# Reading the interface between a minibinder and VapC

The starting design is a 64-residue helical minibinder that rests its second and third helices against the bacterial ribonuclease VapC.

Target sequence: MTDIYAESSAVLRWLLGAPNADQIEELLASAARITTSAITSPEVGRTLRRLVATQALSPEARDRAWVRFKSAIAHWTVYAVTDEVLARVSEVFPGEPLRTVDAIHLATAAQYGAEIGVPLVVSTDDRVKRNALGLGLLVSDSL

Starting binder sequence: DLEELKKLFEESKGDLEKFEEFKKIQIEFNKKNMKNAKSGEEKWEIIEFAKEVLEYEDELLASQ

The two are predicted to dock like this:
Amino acid sequence: MTDIYAESSAVLRWLLGAPNADQIEELLASAARITTSAITSPEVGRTLRRLVATQALSPEARDRAWVRFKSAIAHWTVYAVTDEVLARVSEVFPGEPLRTVDAIHLATAAQYGAEIGVPLVVSTDDRVKRNALGLGLLVSDSL
Amino acid sequence: DLEELKKLFEESKGDLEKFEEFKKIQIEFNKKNMKNAKSGEEKWEIIEFAKEVLEYEDELLASQ
């Protein structure tokens, strides 16, 4: 059993029923502990609202996804965006360029790895996966 | 179709006025094609592309 860091790209795919959603659910179900950043909730919530604005998602589907997310995250370990994380975000990463939000996820996962144990980073974002590997984290390559 | 929409997106990059026109086209495409989608995979392709456009919009606005 491995600890998982759930990154927003995979979370959104899982919530919205992407083709690989079943694989993501199996990874989440097999985890000893699921961890994420406090930034994940606003990232998910804002993305869902914006998808409705573009008519790619109905308000009803957004509401169902949000309820599912809130039910799931109540059982996850959510890490604050600490000063230590923010300091790391400002430094170079092994697979630049990165968006700030991606760097927050990676810094949080790396800090978890250093303090608790190396997690499996569950992500479908190539930049996140490339950088997670470069940081010595485990990565969900099949996603 | 979605491939043509993706082409219009790429052509709109770097031109704010063209991008605003593209977004209107995308919204009408989404309204029509989410209703008519035959599978979860078709719906997801539309969602995934919409998410990509939102990420581009963020980068565009940050650079202005």

Binder helix 2 lies along target T54, Q55 and A56, where a helix runs out into a loop. Binder helix 3 sets W44 against the stretch from target R13 to P19 and I47 against target L51, while its acidic side chains pair with target R13, R50 and R99.

Every structure and binding verdict here is computed, and none has been measured. Each design makes one replacement in the binder and is compared with the baseline, meaning the best design so far.

## Along the two contact helices

For binding to the target, I27V is predicted to be neutral. Isoleucine at this helix 2 position leans on target T54, and valine, one carbon smaller, still reaches it. The extra carbon seems to add little, and the baseline keeps I27.

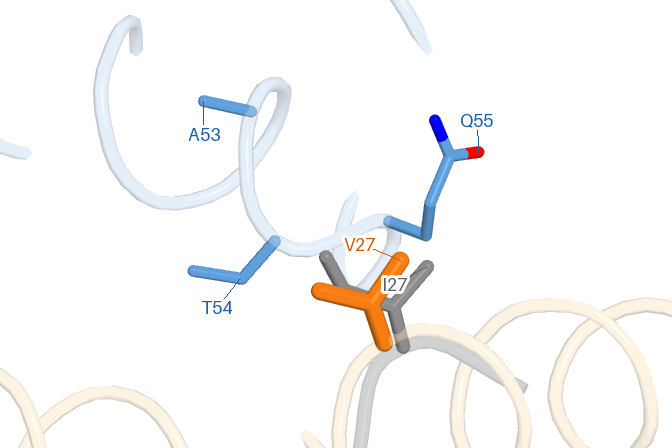
I27V beside target A53, T54 and Q55, with the old side chain in gray, the new one in orange and target residues in blue. In every panel, a dashed line is a polar contact in that particular model; some don't hold up in repeat predictions, and the text doesn't count them.

For the A50K variant, we'd expect binding to be far weaker than the baseline's. On helix 3, alanine only grazes target L51, T54 and A56, whereas lysine presses against them. Elsewhere, binder M34 shifts from target A56 to Q55, L57 and S58, binder K51 leaves target T47, and binder L54 loses its backbone hydrogen bond to target R50. A long, charged side chain probably disturbs the fit in a space suited to a small one, so A50 stays.

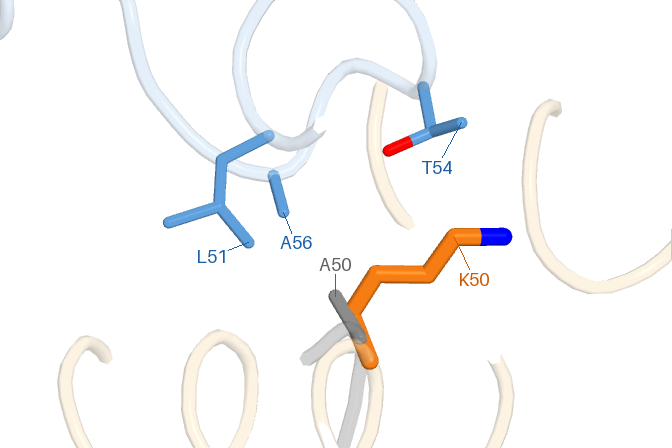
A50K with target L51, T54 and A56.

The next change is E59Q, and the modelled hold on the target is neither tighter nor looser. Glutamate, late in helix 3, only brushes target R99, and glutamine makes no lasting contact. This charge appears too peripheral to matter much, and the baseline is unchanged.

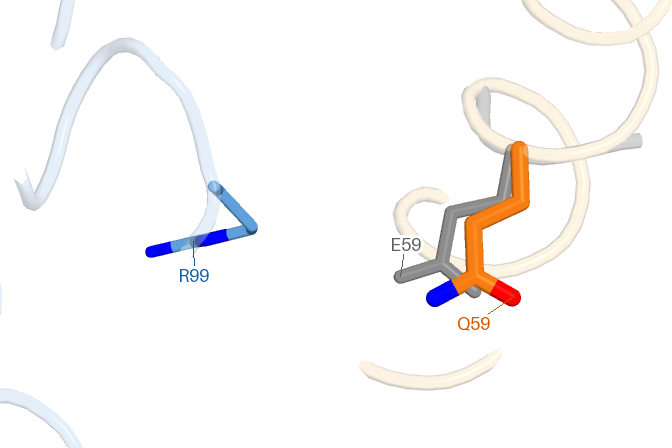
E59Q with target R99.

I'd call K31Y neutral for predicted binding. Tyrosine rests on target Q55 as lysine did, and its helix 2 neighbour I27 picks up contact with Q55 too. An aromatic ring seems to offer this polar loop residue no more than lysine does, so K31 remains.

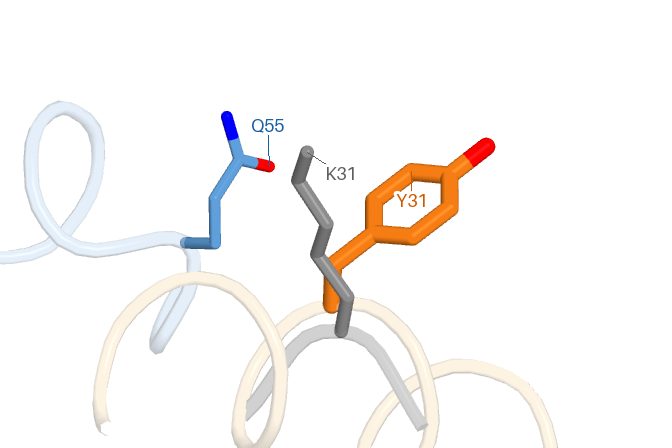
K31Y with target Q55.

For binding to the target, N30V is predicted to be severely detrimental. Asparagine on helix 2 hydrogen-bonds to the backbone of target T54 and lies against target Q55 and A56. With valine, the binder cannot be placed reliably, so its new contacts are unknown. Valine's side chain cannot form that bond, and its branching near the backbone is less comfortable in a helix, either of which might contribute. N30 stays.

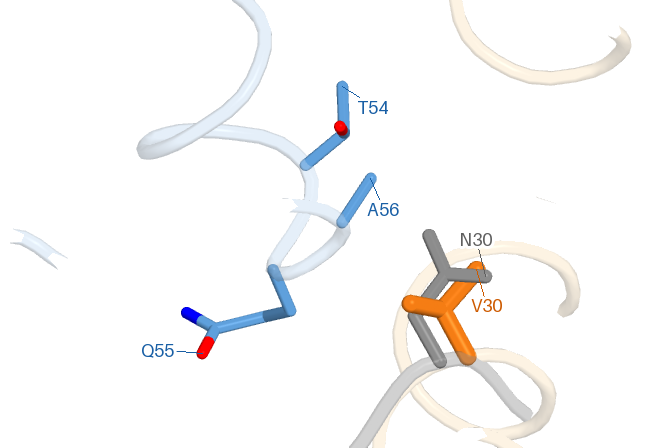
N30V with target T54, Q55 and A56.

For the N33A variant, we'd expect stronger binding than the baseline's. Neither residue at this helix 2 position keeps in touch with the target, so contacts don't explain the gain. Alanine favors helices more than asparagine does and may steady the segment carrying binder N30 and M34. N33A joins the baseline.

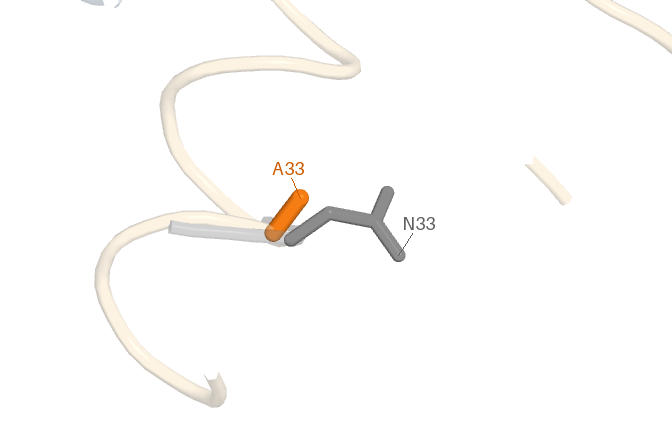
N33A, with no target residue near enough to be drawn.

## Around target L51 and the nearby loop

With L54F, the binder's computed hold on the target is tighter. Leucine on helix 3 touches target R50 and L51 and makes a backbone hydrogen bond to R50. Phenylalanine lacks that bond but keeps the packing and extends it to target T54. Binder E55 also gains a salt bridge to target R127, while binder N30 slips away from target A56. The broader ring may cover this patch better, though the new salt bridge could contribute too. L54F is carried forward alongside N33A.

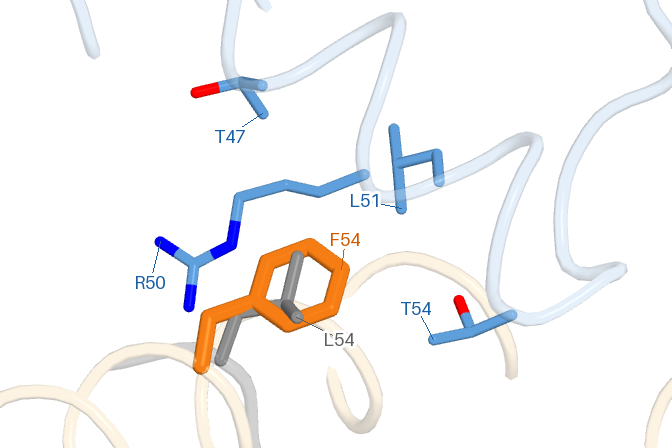
L54F with target T47, R50, L51 and T54.

I'd call M34F a loser for predicted binding. Methionine on helix 2 sits against target A56, and phenylalanine spreads across target Q55, A56 and L57. Wider contact need not mean a better fit, and a rigid ring may follow this loop less comfortably than a flexible chain. The baseline keeps M34.

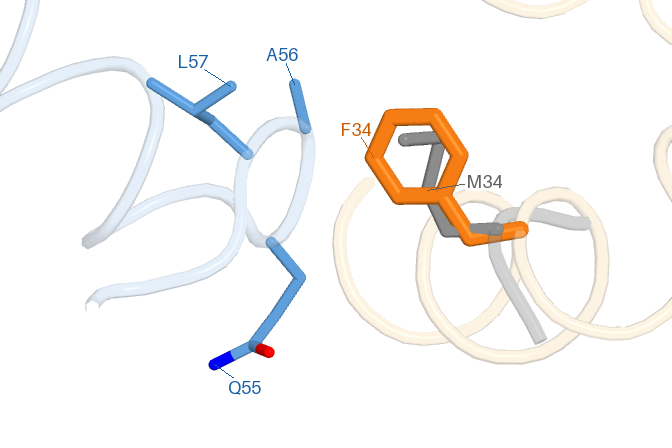
M34F with target Q55, A56 and L57.

I46F is computed to be detrimental to binding. Isoleucine on helix 3 skims target A56, while phenylalanine finds no consistent partner on the target. Binder N30 regains target A56, and binder M34 reaches target L57 and S58. Those shifts suggest that the bulky ring nudges helix 2 without adding a contact of its own. I46 stays.

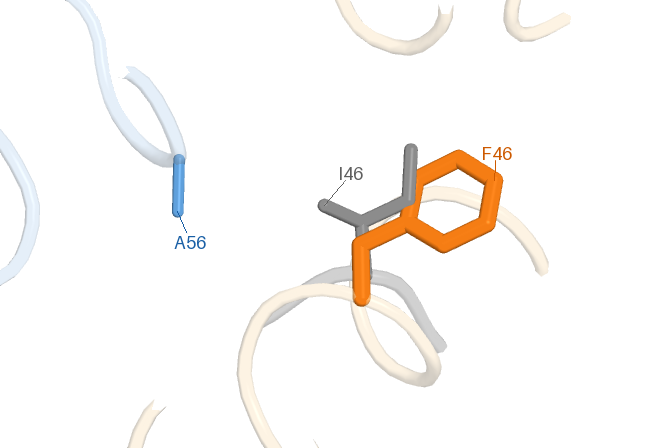
I46F with target A56.

For the N30F variant, we'd expect binding to be weaker than the baseline's. The ring lies against target T54, Q55 and A56, but asparagine's hydrogen bond to the T54 backbone is gone. Both valine and phenylalanine do worse here, which suggests that nonpolar contact is a poor substitute for this bond. N30 is retained.

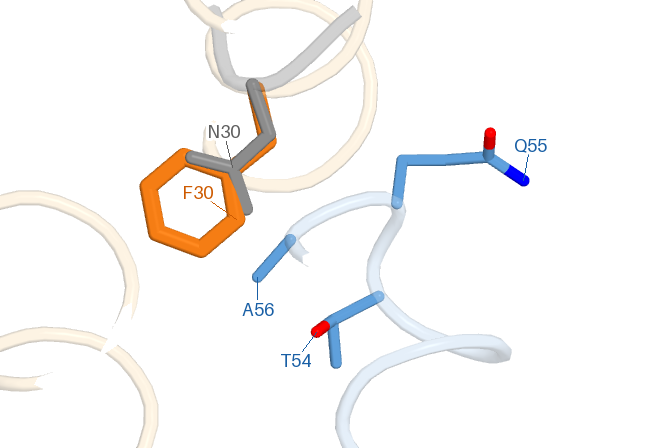
N30F with target T54, Q55 and A56.

The change to I47L leaves the modelled hold much looser. Isoleucine on helix 3 meets target L51. Leucine keeps that contact and adds target A56, which binder N30 also touches again. These contacts don't account for so large a drop. The two side chains differ only in branching, so exact shape may matter here, and the baseline keeps I47.

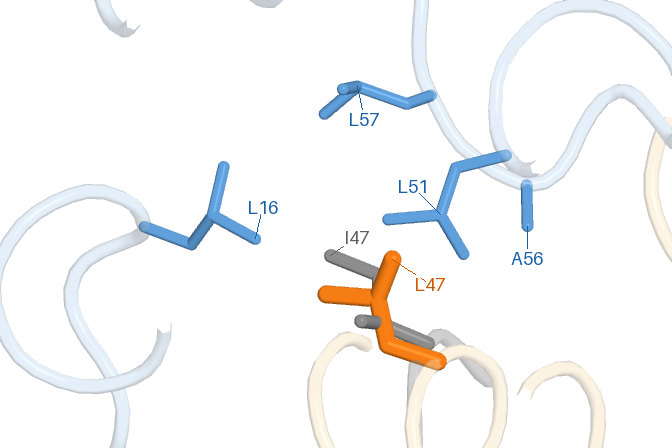
I47L with target L16, L51, A56 and L57.

## Facing target T47 and R50

On the prediction, I'd call D58N a loser for binding. Aspartate, toward the end of helix 3, forms a salt bridge with target R50. Asparagine is nearly the same size and still hydrogen-bonds to that arginine, but it is uncharged. That points to the negative charge as the useful feature, and D58 stays.

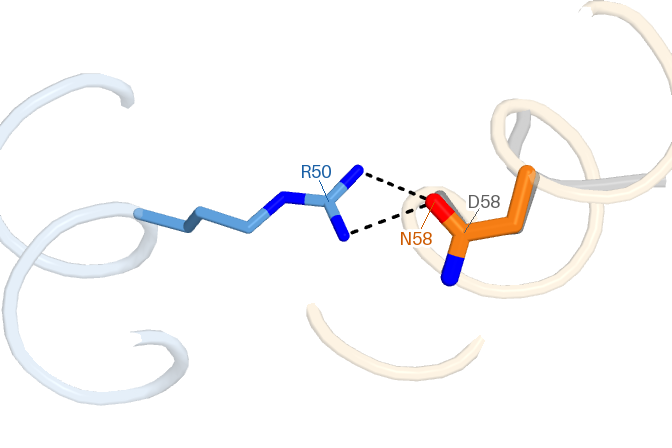
D58N with target R50.

For binding to the target, K51M is predicted to be beneficial. In the current baseline, this helix 3 lysine makes only glancing contact with target T47, and methionine settles against it. Methionine keeps a long, flexible reach while shedding the positive charge, which plausibly suits a neighbourhood of leucines and an arginine on the target. K51M joins N33A and L54F in the baseline.

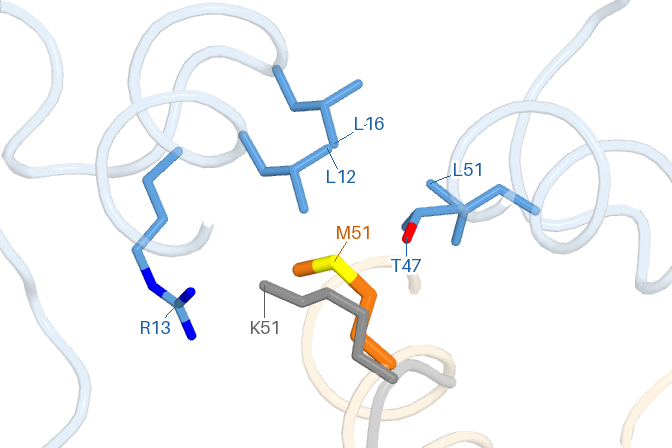
K51M with target L12, R13, L16, T47 and L51.

For the D58F variant, we'd expect far weaker binding than the baseline's. The salt bridge to target R50 disappears, and the ring lies against target R99 instead. Aromatic rings can pair well with arginine, but here that contact apparently falls well short of replacing the charge pair. The baseline keeps D58.

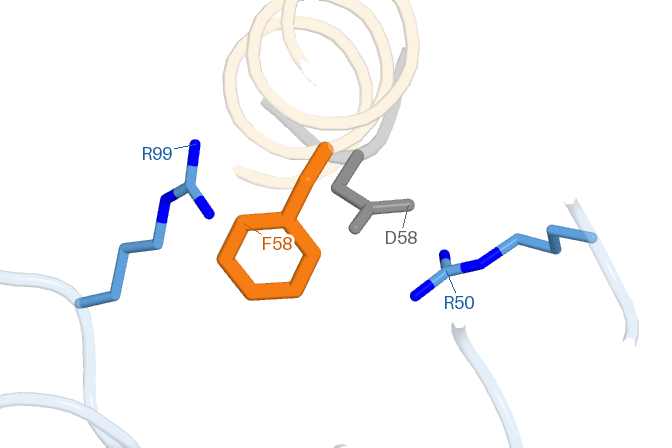
D58F with target R50 and R99.

With F54D, the computed hold is neither tighter nor looser. Phenylalanine covers target R50, L51 and T54, whereas aspartate concentrates on R50, resting against it and forming a salt bridge and a backbone hydrogen bond. Binder M51 gains contact with target L51, and binder I46 loses contact with target A56. Charge pairing seems to compensate for the lost nonpolar surface, so very different chemistries can serve this position. F54 stays in the baseline.

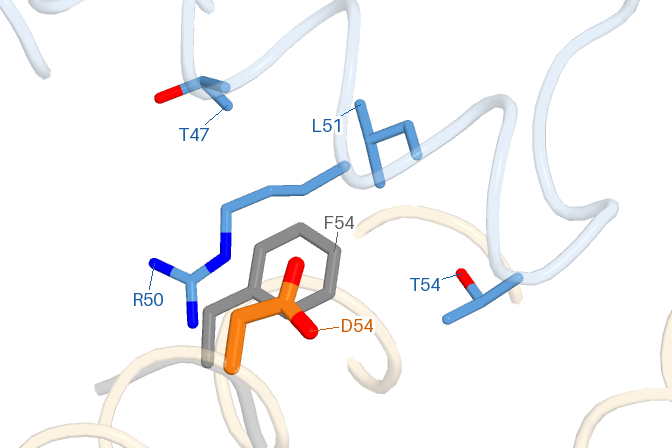
F54D with target T47, R50, L51 and T54.

I'd call D58K a loser for modelled binding. Lysine gives up the salt bridge to target R50 and finds no stable contact in its place. Binder F54 moves from target L51 and T54 to T47, binder M51 picks up target L51, binder E55 loses its bridge to target R127, and binder K23 ends up near the like-charged target R50. Amide, aromatic and basic replacements all do worse than D58, strengthening the case for an acid, and it is retained.

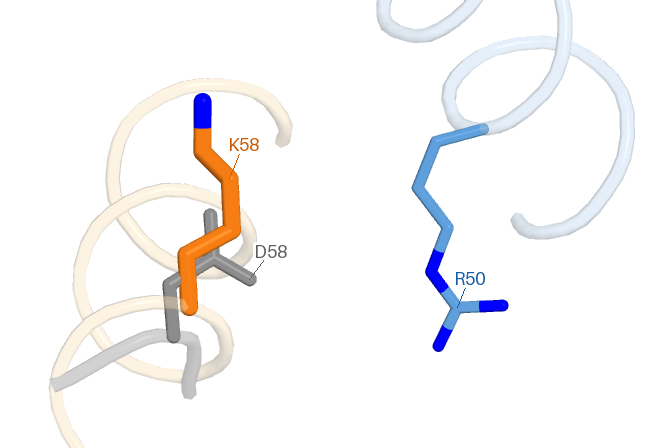
D58K with target R50.

E57N is predicted to be neutral for binding. In the baseline, this helix 3 glutamate also forms a salt bridge with target R50. The shorter asparagine hardly reaches that arginine, and binder E55 loses its bridge to target R99. The losses seem to cost little, perhaps because binder D58 still pairs with R50. The baseline is unchanged.

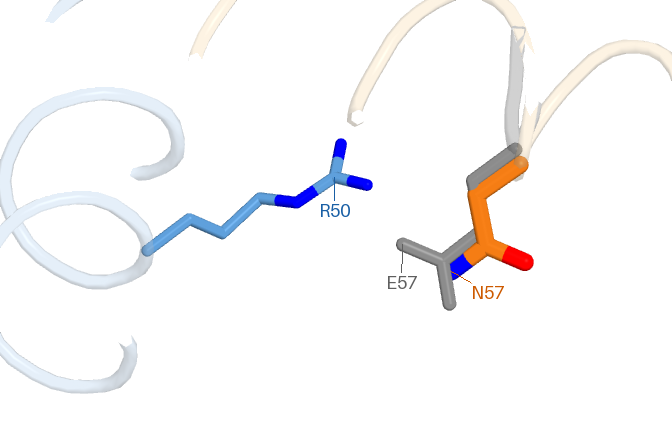
E57N with target R50.

For the E57Q variant, we'd expect binding on par with the baseline's. Glutamine preserves glutamate's length without its charge, yet it too only grazes target R50, and the bridge from binder E55 to target R99 again drops out. Salt bridges to the same arginine can apparently differ in value, since an amide is tolerated at binder position 57 and costly at 58. E57 remains.

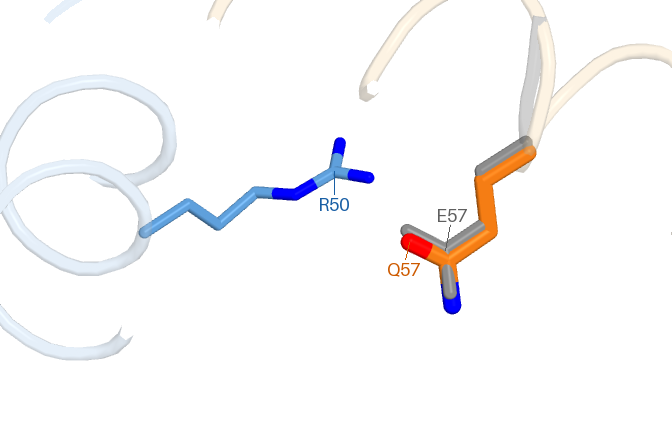
E57Q with target R50.

## The patch from target R13 to P19

The change to W44Y leaves the predicted hold about the same. Tryptophan, early in helix 3, lies across target R13, L16, A18 and P19. Tyrosine covers target L16, G17, A18 and P19 and hydrogen-bonds to R13, while binder M51 gains contact with target L16. Either aromatic side chain seems able to cover this patch, and the baseline keeps W44.

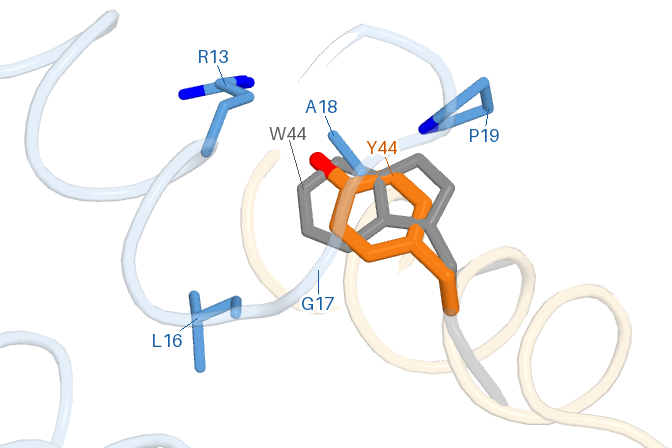
W44Y with target R13, L16, G17, A18 and P19.

## The interface as a whole

The best design carries N33A, L54F and K51M. It is predicted to bind far better than the starting design, and its interface is modelled with confidence.

Final binder sequence: DLEELKKLFEESKGDLEKFEEFKKIQIEFNKKAMKNAKSGEEKWEIIEFAMEVFEYEDELLASQ

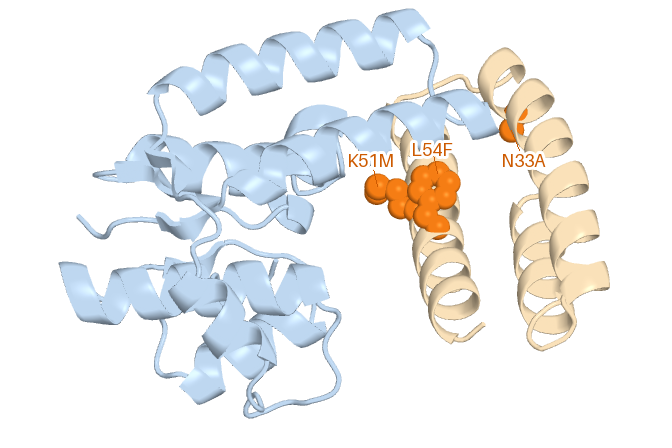
The final complex, with the target in pale blue, the binder in pale orange and side chains that differ from the start as orange spheres.

Against this face of VapC, the predictions favor a closely fitted, largely nonpolar centre on helix 3. That means isoleucine at binder position 47 against target L51, methionine at 51 against target T47, and a small alanine at 50. At binder position 54, phenylalanine improves on leucine, and aspartate paired with target R50 does about as well as the ring. Tryptophan or tyrosine at binder position 44 covers the patch around target L16.

Around that centre, the predictions favor asparagine at binder position 30 for its hydrogen bond to the target T54 backbone, and aspartate at 58 for its salt bridge to target R50. On helix 2, they also prefer methionine at 34 beside the target loop and alanine at 33, outside the contact surface. Binder positions 27, 31, 57 and 59 tolerate the replacements tried.

The changes to avoid in the binder, going by these predictions, are lysine at 50, leucine at 47, phenylalanine at 34 or 46, and giving up the hydrogen bond at 30 or the negative charge at 58. Several of those replacements touch more of the target and still fare worse, so matching shape and charge appears to count for more than adding contact.